# A nanobody against the thioesterase YbgC, side chain by side chain

The target is YbgC from Acetobacteraceae, an acyl-CoA thioesterase. The site addressed here is a stretch of largely hydrophobic strands, bordered by loops that carry positively charged side chains. All structures and binding outcomes below come from computation, and none has been measured.

Target sequence: MAKHSIRIRVYYEDTDAGGVMYHARYLAFAERARTEALRSCQASVLDLAQDYNMCFVVANANISYKRPLKLDDEVTVTTILQEIQGATTVLLQLFTVGALLYASMEVKLACLSTQTMRPVRMPEKWKVALLAISP

Starting nanobody sequence: EVQLVESGGGQVETGGSLRLSCQASGSISNFYQTAWFRQRPGKEREFVATIITIVDFTTYGSSVKGRFTISRDNAKSTVYLQMNSLKPEDTAVYYCYAESDSSRSWGQGTQVTVSS

Predicted structure:
């Protein structure tokens, strides 16, 4: 199974006064991880916008919290393809510290035309890039 | 509370293989993570291998990657560690670990000794 990961340190800006990461920051970290996964396959989100007038949007996110992330933790966010269709994809994103799972997120993305804001079939290059995150 | 019992440890020569088993007292199908850790003489407990069961995603410690394989059998409530190409530095007590939303369980450990 091919995978892509980034490491992000939890900072004061991500936490409450007790040093526990805000729930909404998981969405932000996950988005960074997806963006870097596509970039690593030479299929950046900027190129999708500039070359095709398309973008990915989050249609659904389901987050399961197992352990709280805290100030100064270095979390690894791993992105794995679960499903892909013409205009949509489902990704699993795992938040780990060391080897232990702290949170997981299932996210459904839709490829849209930036001109109509309607679903469109993603270009082949992005489909290939997403498949490369899955063996 | 789920009890974990490791077995399959023992003495083996360098280059040999062992298969460790971790039997759970109840179903492991609701555990989202199972893992093996080890404690080498004079060292702190360290990560060896894990399965995150949502997609059977596996991760290995750098010193064992390519030599060890973690697997599980939900029907038998058992987690396995296949250890190949063993080295003296793999000598350790090996611990099974399992985690669900409601519990975190450790086994008592099984000794693996790899002789030169």
């Amino acid at each position: 199974m091919a995978k892509h990961s980034i490491r992000i340190r939890v900072y004061y800006e991500d936490t409450d006064a007790g040093g526990v990461m805000y729930h909404a920051r998981y969405l932000a970290f996950a988005e960074r991880a997806r963006t870097e996964a596509l970039r690593s396959c030479q299929a950046s989100v900027l190129d999708l916008a500039q070359d095709y007038n398309m973008c990915f949007v989050v249609a659904n996110a389901n987050i399961s919290y197992k352990r709280p992330l805290k100030l100064d933790d270095e979390v690894t966010v791993t992105t794995i393809l679960q499903e892909i269709q013409g205009a949509t994809t489902v990704l699993l994103q795992l938040f780990t510290v060391g080897a232990l799972l702290y949170a997981s997120m299932e996210v459904k993305l839709a490829c849209l035309s930036t001109q109509t804001m309607r679903p469109v079939r993603m270009p082949e290059k992005w489909k290939v890039a997403l498949l490369a995150i899955s063996p | 509370e789920v009890q974990l019992v490791e077995s399959g440890g023992g003495q083996v020569e360098t280059g040999g293989s062992l298969r460790l088993s971790c039997q759970a007292s109840g179903s492991i199908s609701n555990f989202y993570q199972t893992a093996w850790f080890r404690q080498r003489p004079g060292k702190e407990r360290e990560f060896v291998a894990t399965i995150i069961t949502i997609v059977d995603f596996t991760t290995y410690g750098s010193s064992v990657k390519g030599r060890f394989t973690i697997s599980r059998d939900n029907a038998k409530s058992t987690v396995y560690l296949q250890m190949n190409s063993l080295k003296p530095e793999d000598t350790a007590v090996y611990y099974c670990y399992a985690e669900s939303d409601s519990s975190r369980s450790w086994g008592q450990g099984t000794q693996v000794t790899v002789s030169s």

Residues are numbered sequentially along each chain, without an antibody numbering scheme.

In the starting model, the binder's CDR2 lays Ile52, Ile54, Val55 and Phe57 across the strands. CDR1 contributes Tyr32 and Gln33, and framework residue Phe47 rests on target Ala99. In CDR3, Tyr97 hydrogen-bonds to target Arg67, while Glu99 and Asp101 form salt bridges with target Arg67 and Lys66, respectively. Each trial alters the working design, meaning the best one so far, and is compared with it.

## CDR1 at target Lys66, CDR2 at target Lys3

Once serine is put in place of Tyr32, the binder is predicted to grip the target far more loosely than the starting design does. The tyrosine ring lies against target Lys66 and Leu101, and the serine variant cannot be placed on the target with confidence. Serine is probably too short to cover either neighbor. Tyr32 stays.

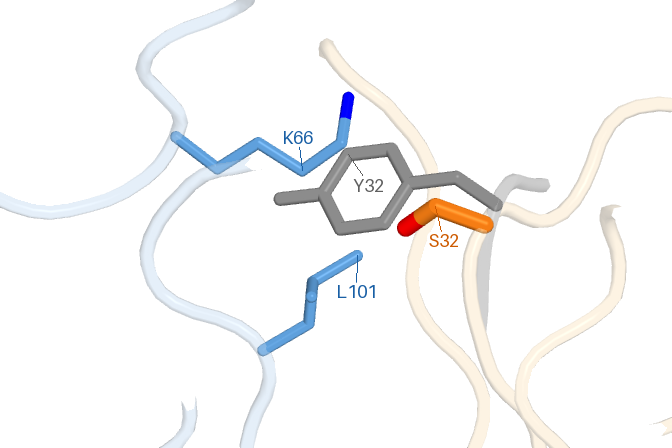
Serine (orange) in place of binder Tyr32 (gray), with target Lys66 and Leu101 in blue. In every panel, a dashed line is a polar contact in that particular model; the discussion ignores those that don't recur across predictions.

The binder bearing valine in place of Thr59 is expected to stick to the target less well than the working design. This CDR2 threonine only grazes target Lys3, and valine makes no lasting contact. The two are similar in shape, so the loss may reflect removing a hydroxyl near a charged residue, though so faint a contact explains little. The change is dropped.

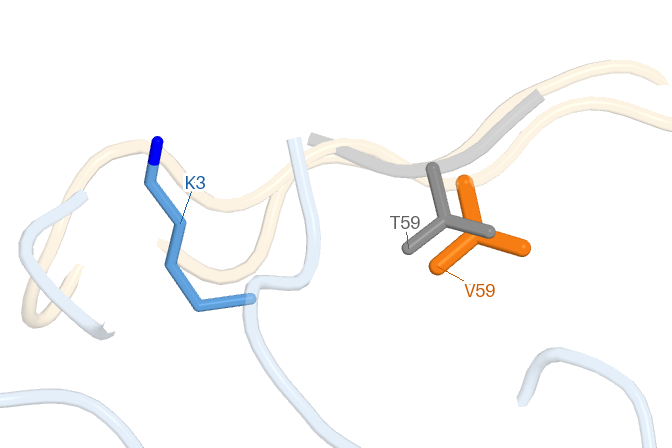
Valine in place of binder Thr59, with target Lys3.

The variant with glutamate in place of Tyr32 shows a large loss in computed affinity. An acid might seem a natural partner for target Lys66, but no reliable bound arrangement emerges. The ring it replaces also covers target Leu101, and a carboxylate would suit that oily surface poorly. The working design keeps its tyrosine.

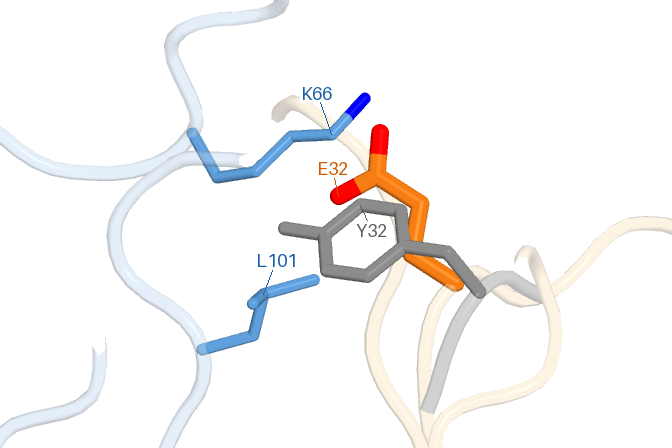
Glutamate in place of binder Tyr32, overlaid on the earlier design's pose, with target Lys66 and Leu101.

Given phenylalanine in place of Tyr32 and tyrosine in place of Phe57, the binder is predicted to bind more readily. Both rings keep their predecessors' target partners: Lys66 and Leu101 for position 32, and Lys3, Thr78, Ile80 and Leu94 for position 57. In effect, a hydroxyl leaves one ring and appears on the other, where the partly polar surroundings may suit it. The contacts do not explain the gain, and neither change can be credited alone. Both enter the working design.

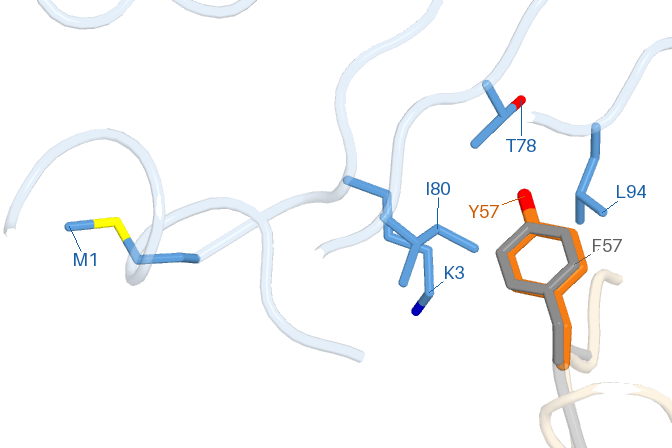
Tyrosine in place of binder Phe57, with target Met1, Lys3, Thr78, Ile80 and Leu94.

With leucine in place of Phe32 and phenylalanine in place of Tyr57, the modelled grip is far looser than the working design's. The old rings sit on target Lys66 and Leu101 and on the patch around target Ile80, whereas the variant has no dependable placement. Leucine is the likelier culprit, since it is all that separates this variant from the starting design. Hydrophobicity alone seems insufficient at position 32, and neither change is kept.

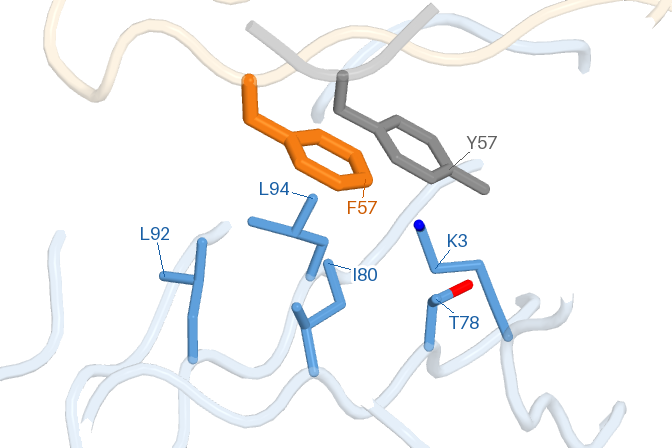
Phenylalanine in place of binder Tyr57, with target Lys3, Thr78, Ile80, Leu92 and Leu94.

## Around target Leu94 and Leu101

The binder bearing asparagine in place of Ile52 is predicted to stick far worse than the working design. Ile52 nestles against target Leu94 and Leu101, and with asparagine the complex becomes too uncertain to read. An amide pressed against leucines would give up hydrogen bonds to water and receive none from those side chains, a plausible reason for the loss. Ile52 is retained.

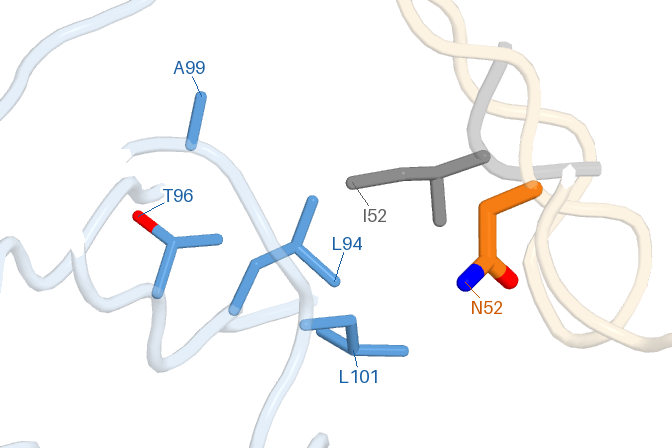
Asparagine in place of binder Ile52, with target Leu94, Thr96, Ala99 and Leu101.

Methionine in place of Gln33, together with glycine in place of Tyr57, gives a large loss in predicted affinity. Gln33 hydrogen-bonds to the backbone of target Ala99 and Leu101 and leans on Leu100, while Tyr57 spans target Lys3, Thr78, Ile80 and Leu94. The variant finds no convincing seat. Methionine lacks the amide and glycine lacks the ring, but this trial cannot divide the blame. Both changes are discarded.

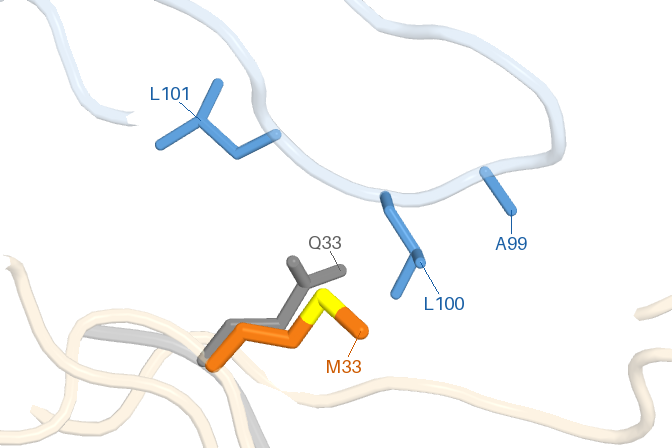
Methionine in place of binder Gln33, overlaid on the earlier design's pose, with target Ala99, Leu100 and Leu101.

Given leucine in place of Thr34, the binder is expected to bind the target more readily. Neither side chain holds a steady contact with the target, so the contacts leave this unexplained. One possibility is that leucine fills space within the nanobody and steadies the neighboring Phe32 and Gln33. Leu34 joins the working design.

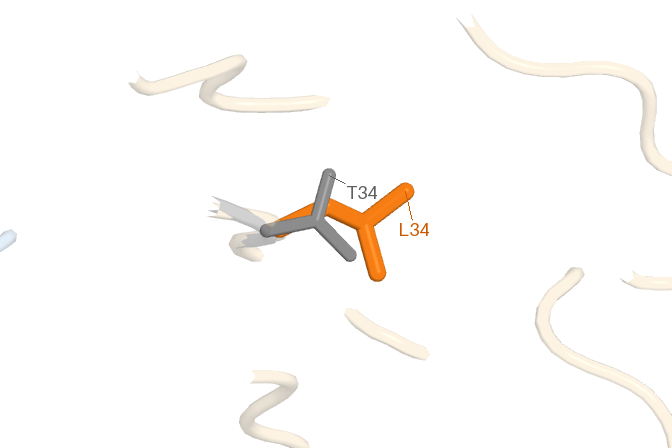
Leucine in place of binder Thr34, with no target residue near enough to be drawn.

Once aspartate stands in place of Phe32, the predicted grip is far looser. Phenylalanine rests on target Lys66 and Leu101, but the aspartate variant yields no trustworthy pose. As with glutamate, a possible attraction to the lysine apparently cannot make up for the missing ring. Phe32 stays.

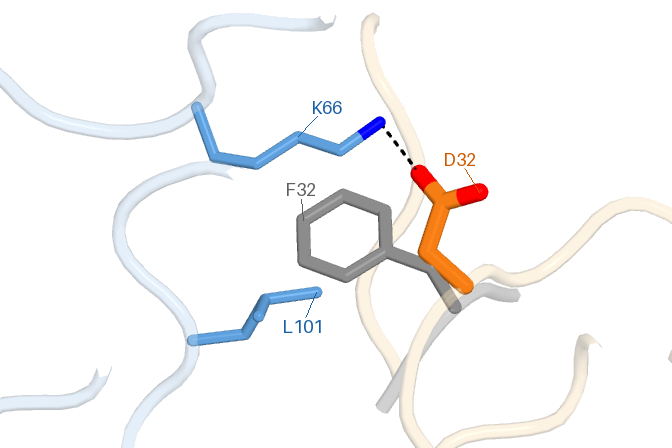
Aspartate in place of binder Phe32, with target Lys66 and Leu101.

The binder bearing only glycine in place of Tyr57 is computed to stick far worse than the working design. Glycine keeps none of the ring's contacts with target Lys3, Thr78, Ile80 and Leu94. The effect spreads along CDR2: binder Val55 now reaches target Ile80, while binder Ile52 loses target Leu101. This suggests that the ring both covers its own patch and helps hold the loop in position. The change is rejected.

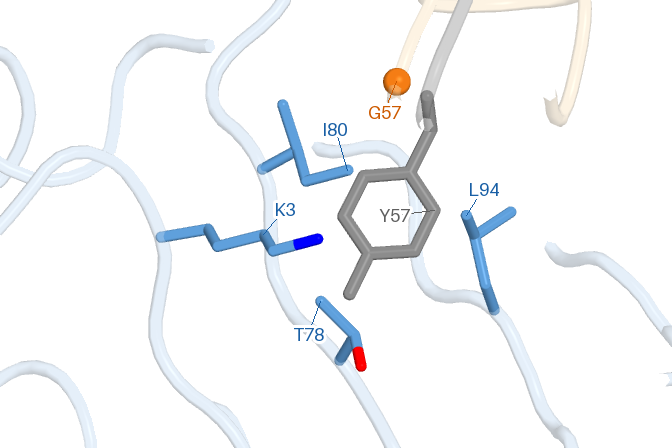
Glycine in place of binder Tyr57, with target Lys3, Thr78, Ile80 and Leu94.

Arginine in place of Ile52 brings a large loss in modelled affinity. Where isoleucine fits against target Leu94 and Leu101, arginine leaves the binder without a credible placement. A long, charged side chain is presumably hard to bury there, which agrees with the asparagine result in pointing to a nonpolar position. Isoleucine remains.

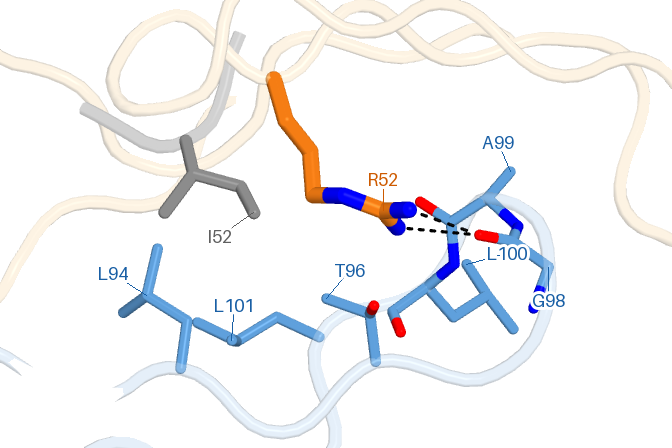
Arginine in place of binder Ile52, with target Leu94, Thr96, Gly98, Ala99, Leu100 and Leu101.

With leucine in place of Ile54 and glycine in place of Tyr57, the binder is predicted to bind far less readily. Ile54 presses on target Leu92, whereas leucine only brushes Leu92, Leu94, Leu101 and Ser104. Glycine again makes no stable contact, binder Val55 again meets target Ile80, and binder Ile52 again parts from target Leu101. Because glycine alone produces a large loss, the trial shows only that leucine fails to rescue it. Neither change is carried forward.

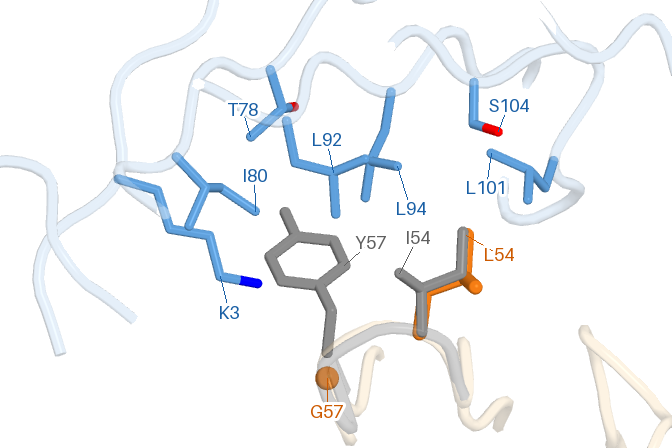
Leucine in place of binder Ile54 and glycine in place of Tyr57, with target Lys3, Thr78, Ile80, Leu92, Leu94, Leu101 and Ser104.

## CDR3 at target Arg67

Once tyrosine is put in place of Arg104, the binder is expected to grip far more loosely. Arg104 lies against target Arg67, so removing one of two adjacent positive charges looks attractive, yet the variant cannot be positioned reliably. The contacts offer no clear reason. Arginine may help organize CDR3, whose Glu99 and Asp101 supply the salt bridges, or tyrosine may simply fit badly. Arg104 is kept.

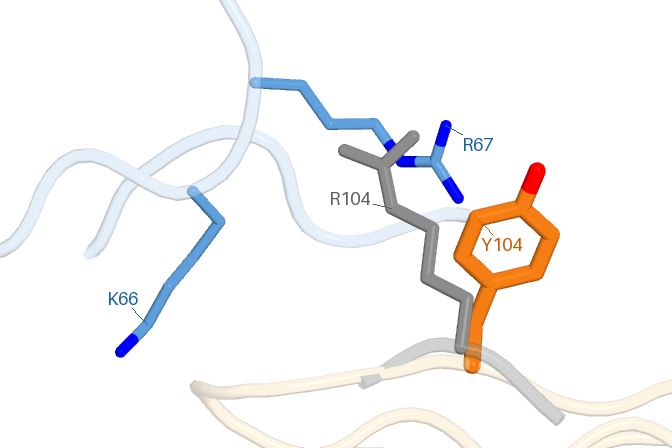
Tyrosine in place of binder Arg104, with target Lys66 and Arg67.

## CDR1 and CDR2 along the strands and adjoining loops

The binder bearing leucine in place of Ile52 is predicted to stick less well than the working design. Leucine keeps the contact with target Leu101 but loses Leu94, and binder Gln33 gives up its hydrogen bond to the backbone of target Ala99. The penalty is milder than with asparagine or arginine. Nonpolar character therefore seems to matter most, with isoleucine's branching close to the backbone providing the better fit. Ile52 stays.

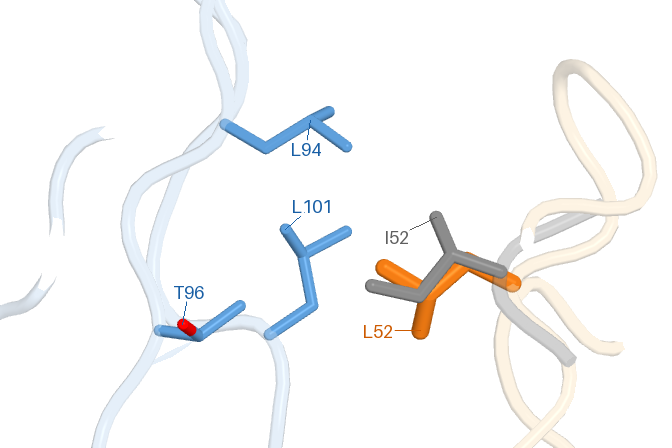
Leucine in place of binder Ile52, with target Leu94, Thr96 and Leu101.

The variant with phenylalanine in place of Gln33 shows a large loss in computed affinity. Glutamine bonds to the backbone of target Ala99 and Leu101, and its replacement gives no well-defined complex. Although the nearby target side chains are hydrophobic, their backbone is polar, and a bulky ring without the amide probably serves it poorly. The change is set aside.

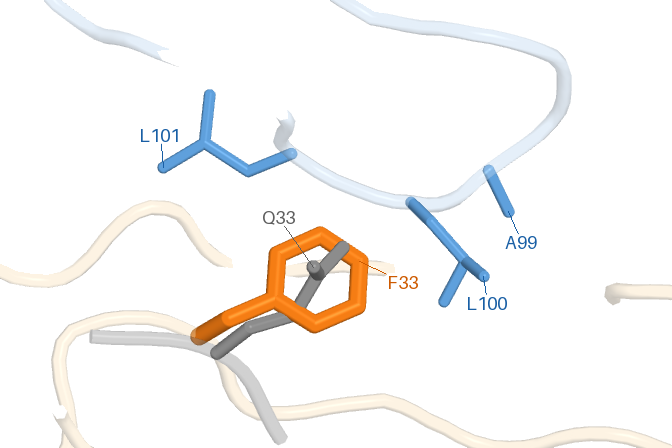
Phenylalanine in place of binder Gln33, with target Ala99, Leu100 and Leu101.

Given alanine in place of Val55, the binder is predicted to bind more readily. Valine sits against target Leu92, which alanine only skims, so added contact at this position cannot account for the gain. A smaller side chain may let the rest of CDR2 settle more comfortably onto the strands. Ala55 enters the working design.

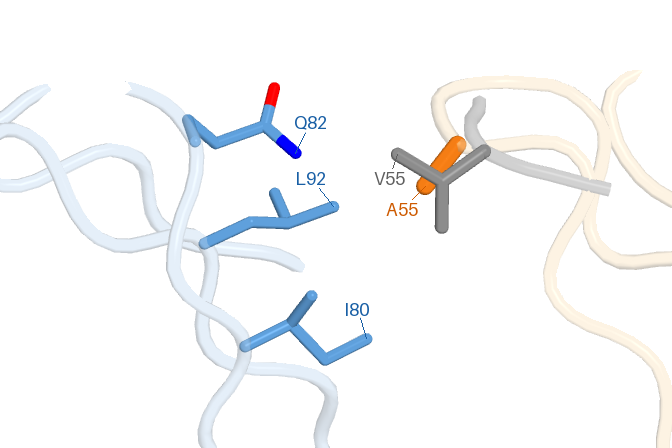
Alanine in place of binder Val55, with target Ile80, Gln82 and Leu92.

With asparagine in place of Phe32, the modelled grip is looser than the working design's. Asparagine still lies against target Lys66 and adds a hydrogen bond to it, but no longer reaches target Leu101. The new bond may soften the loss without fully replacing a ring that covers both residues. Phe32 is retained.

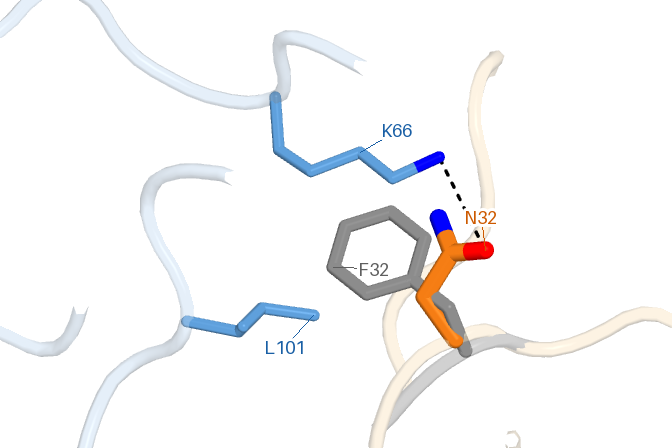
Asparagine in place of binder Phe32, with target Lys66 and Leu101.

## The whole interface

The best design overall has phenylalanine in place of Tyr32, leucine in place of Thr34, alanine in place of Val55 and tyrosine in place of Phe57. It is predicted to bind far better than the starting nanobody, and its interface is modelled with moderate confidence.

Final sequence: EVQLVESGGGQVETGGSLRLSCQASGSISNFFQLAWFRQRPGKEREFVATIITIADYTTYGSSVKGRFTISRDNAKSTVYLQMNSLKPEDTAVYYCYAESDSSRSWGQGTQVTVSS

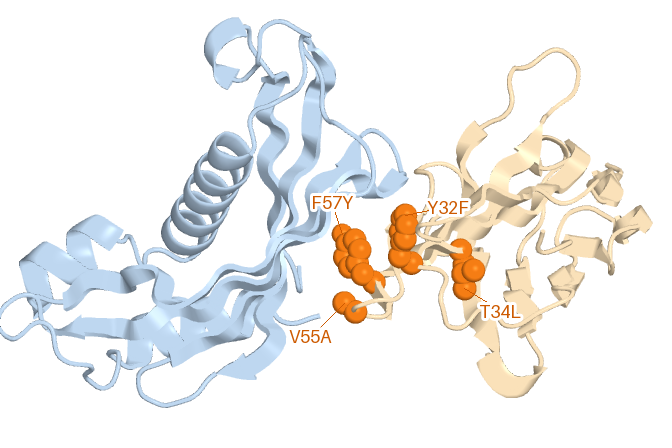
The final complex, with the target in pale blue, the binder in pale orange and the side chains that differ from the start as orange spheres.

Against this target, the predictions favor aromatic rings at binder positions 32 and 57, with phenylalanine and tyrosine, respectively, the best pairing tried. The first covers target Lys66 and Leu101, and the second spans target Lys3, Thr78, Ile80 and Leu94. They also favor isoleucine at 52, against target Leu94 and Leu101, and glutamine at 33, whose amide reaches the target backbone. Small alanine is preferred to valine at 55, and leucine to threonine at 34, although neither makes much contact.

The favored design also keeps Ile54 on target Leu92 and Leu94, Phe47 on target Ala99, and Tyr97, Glu99 and Asp101 facing the target's basic loop, though none of these is tested alone. The predictions argue against small, acidic or aliphatic residues at 32, polar or charged ones at 52, phenylalanine at 33 and glycine at 57. They also disfavor tyrosine in place of Arg104, despite that arginine's like-charged neighbor on the target.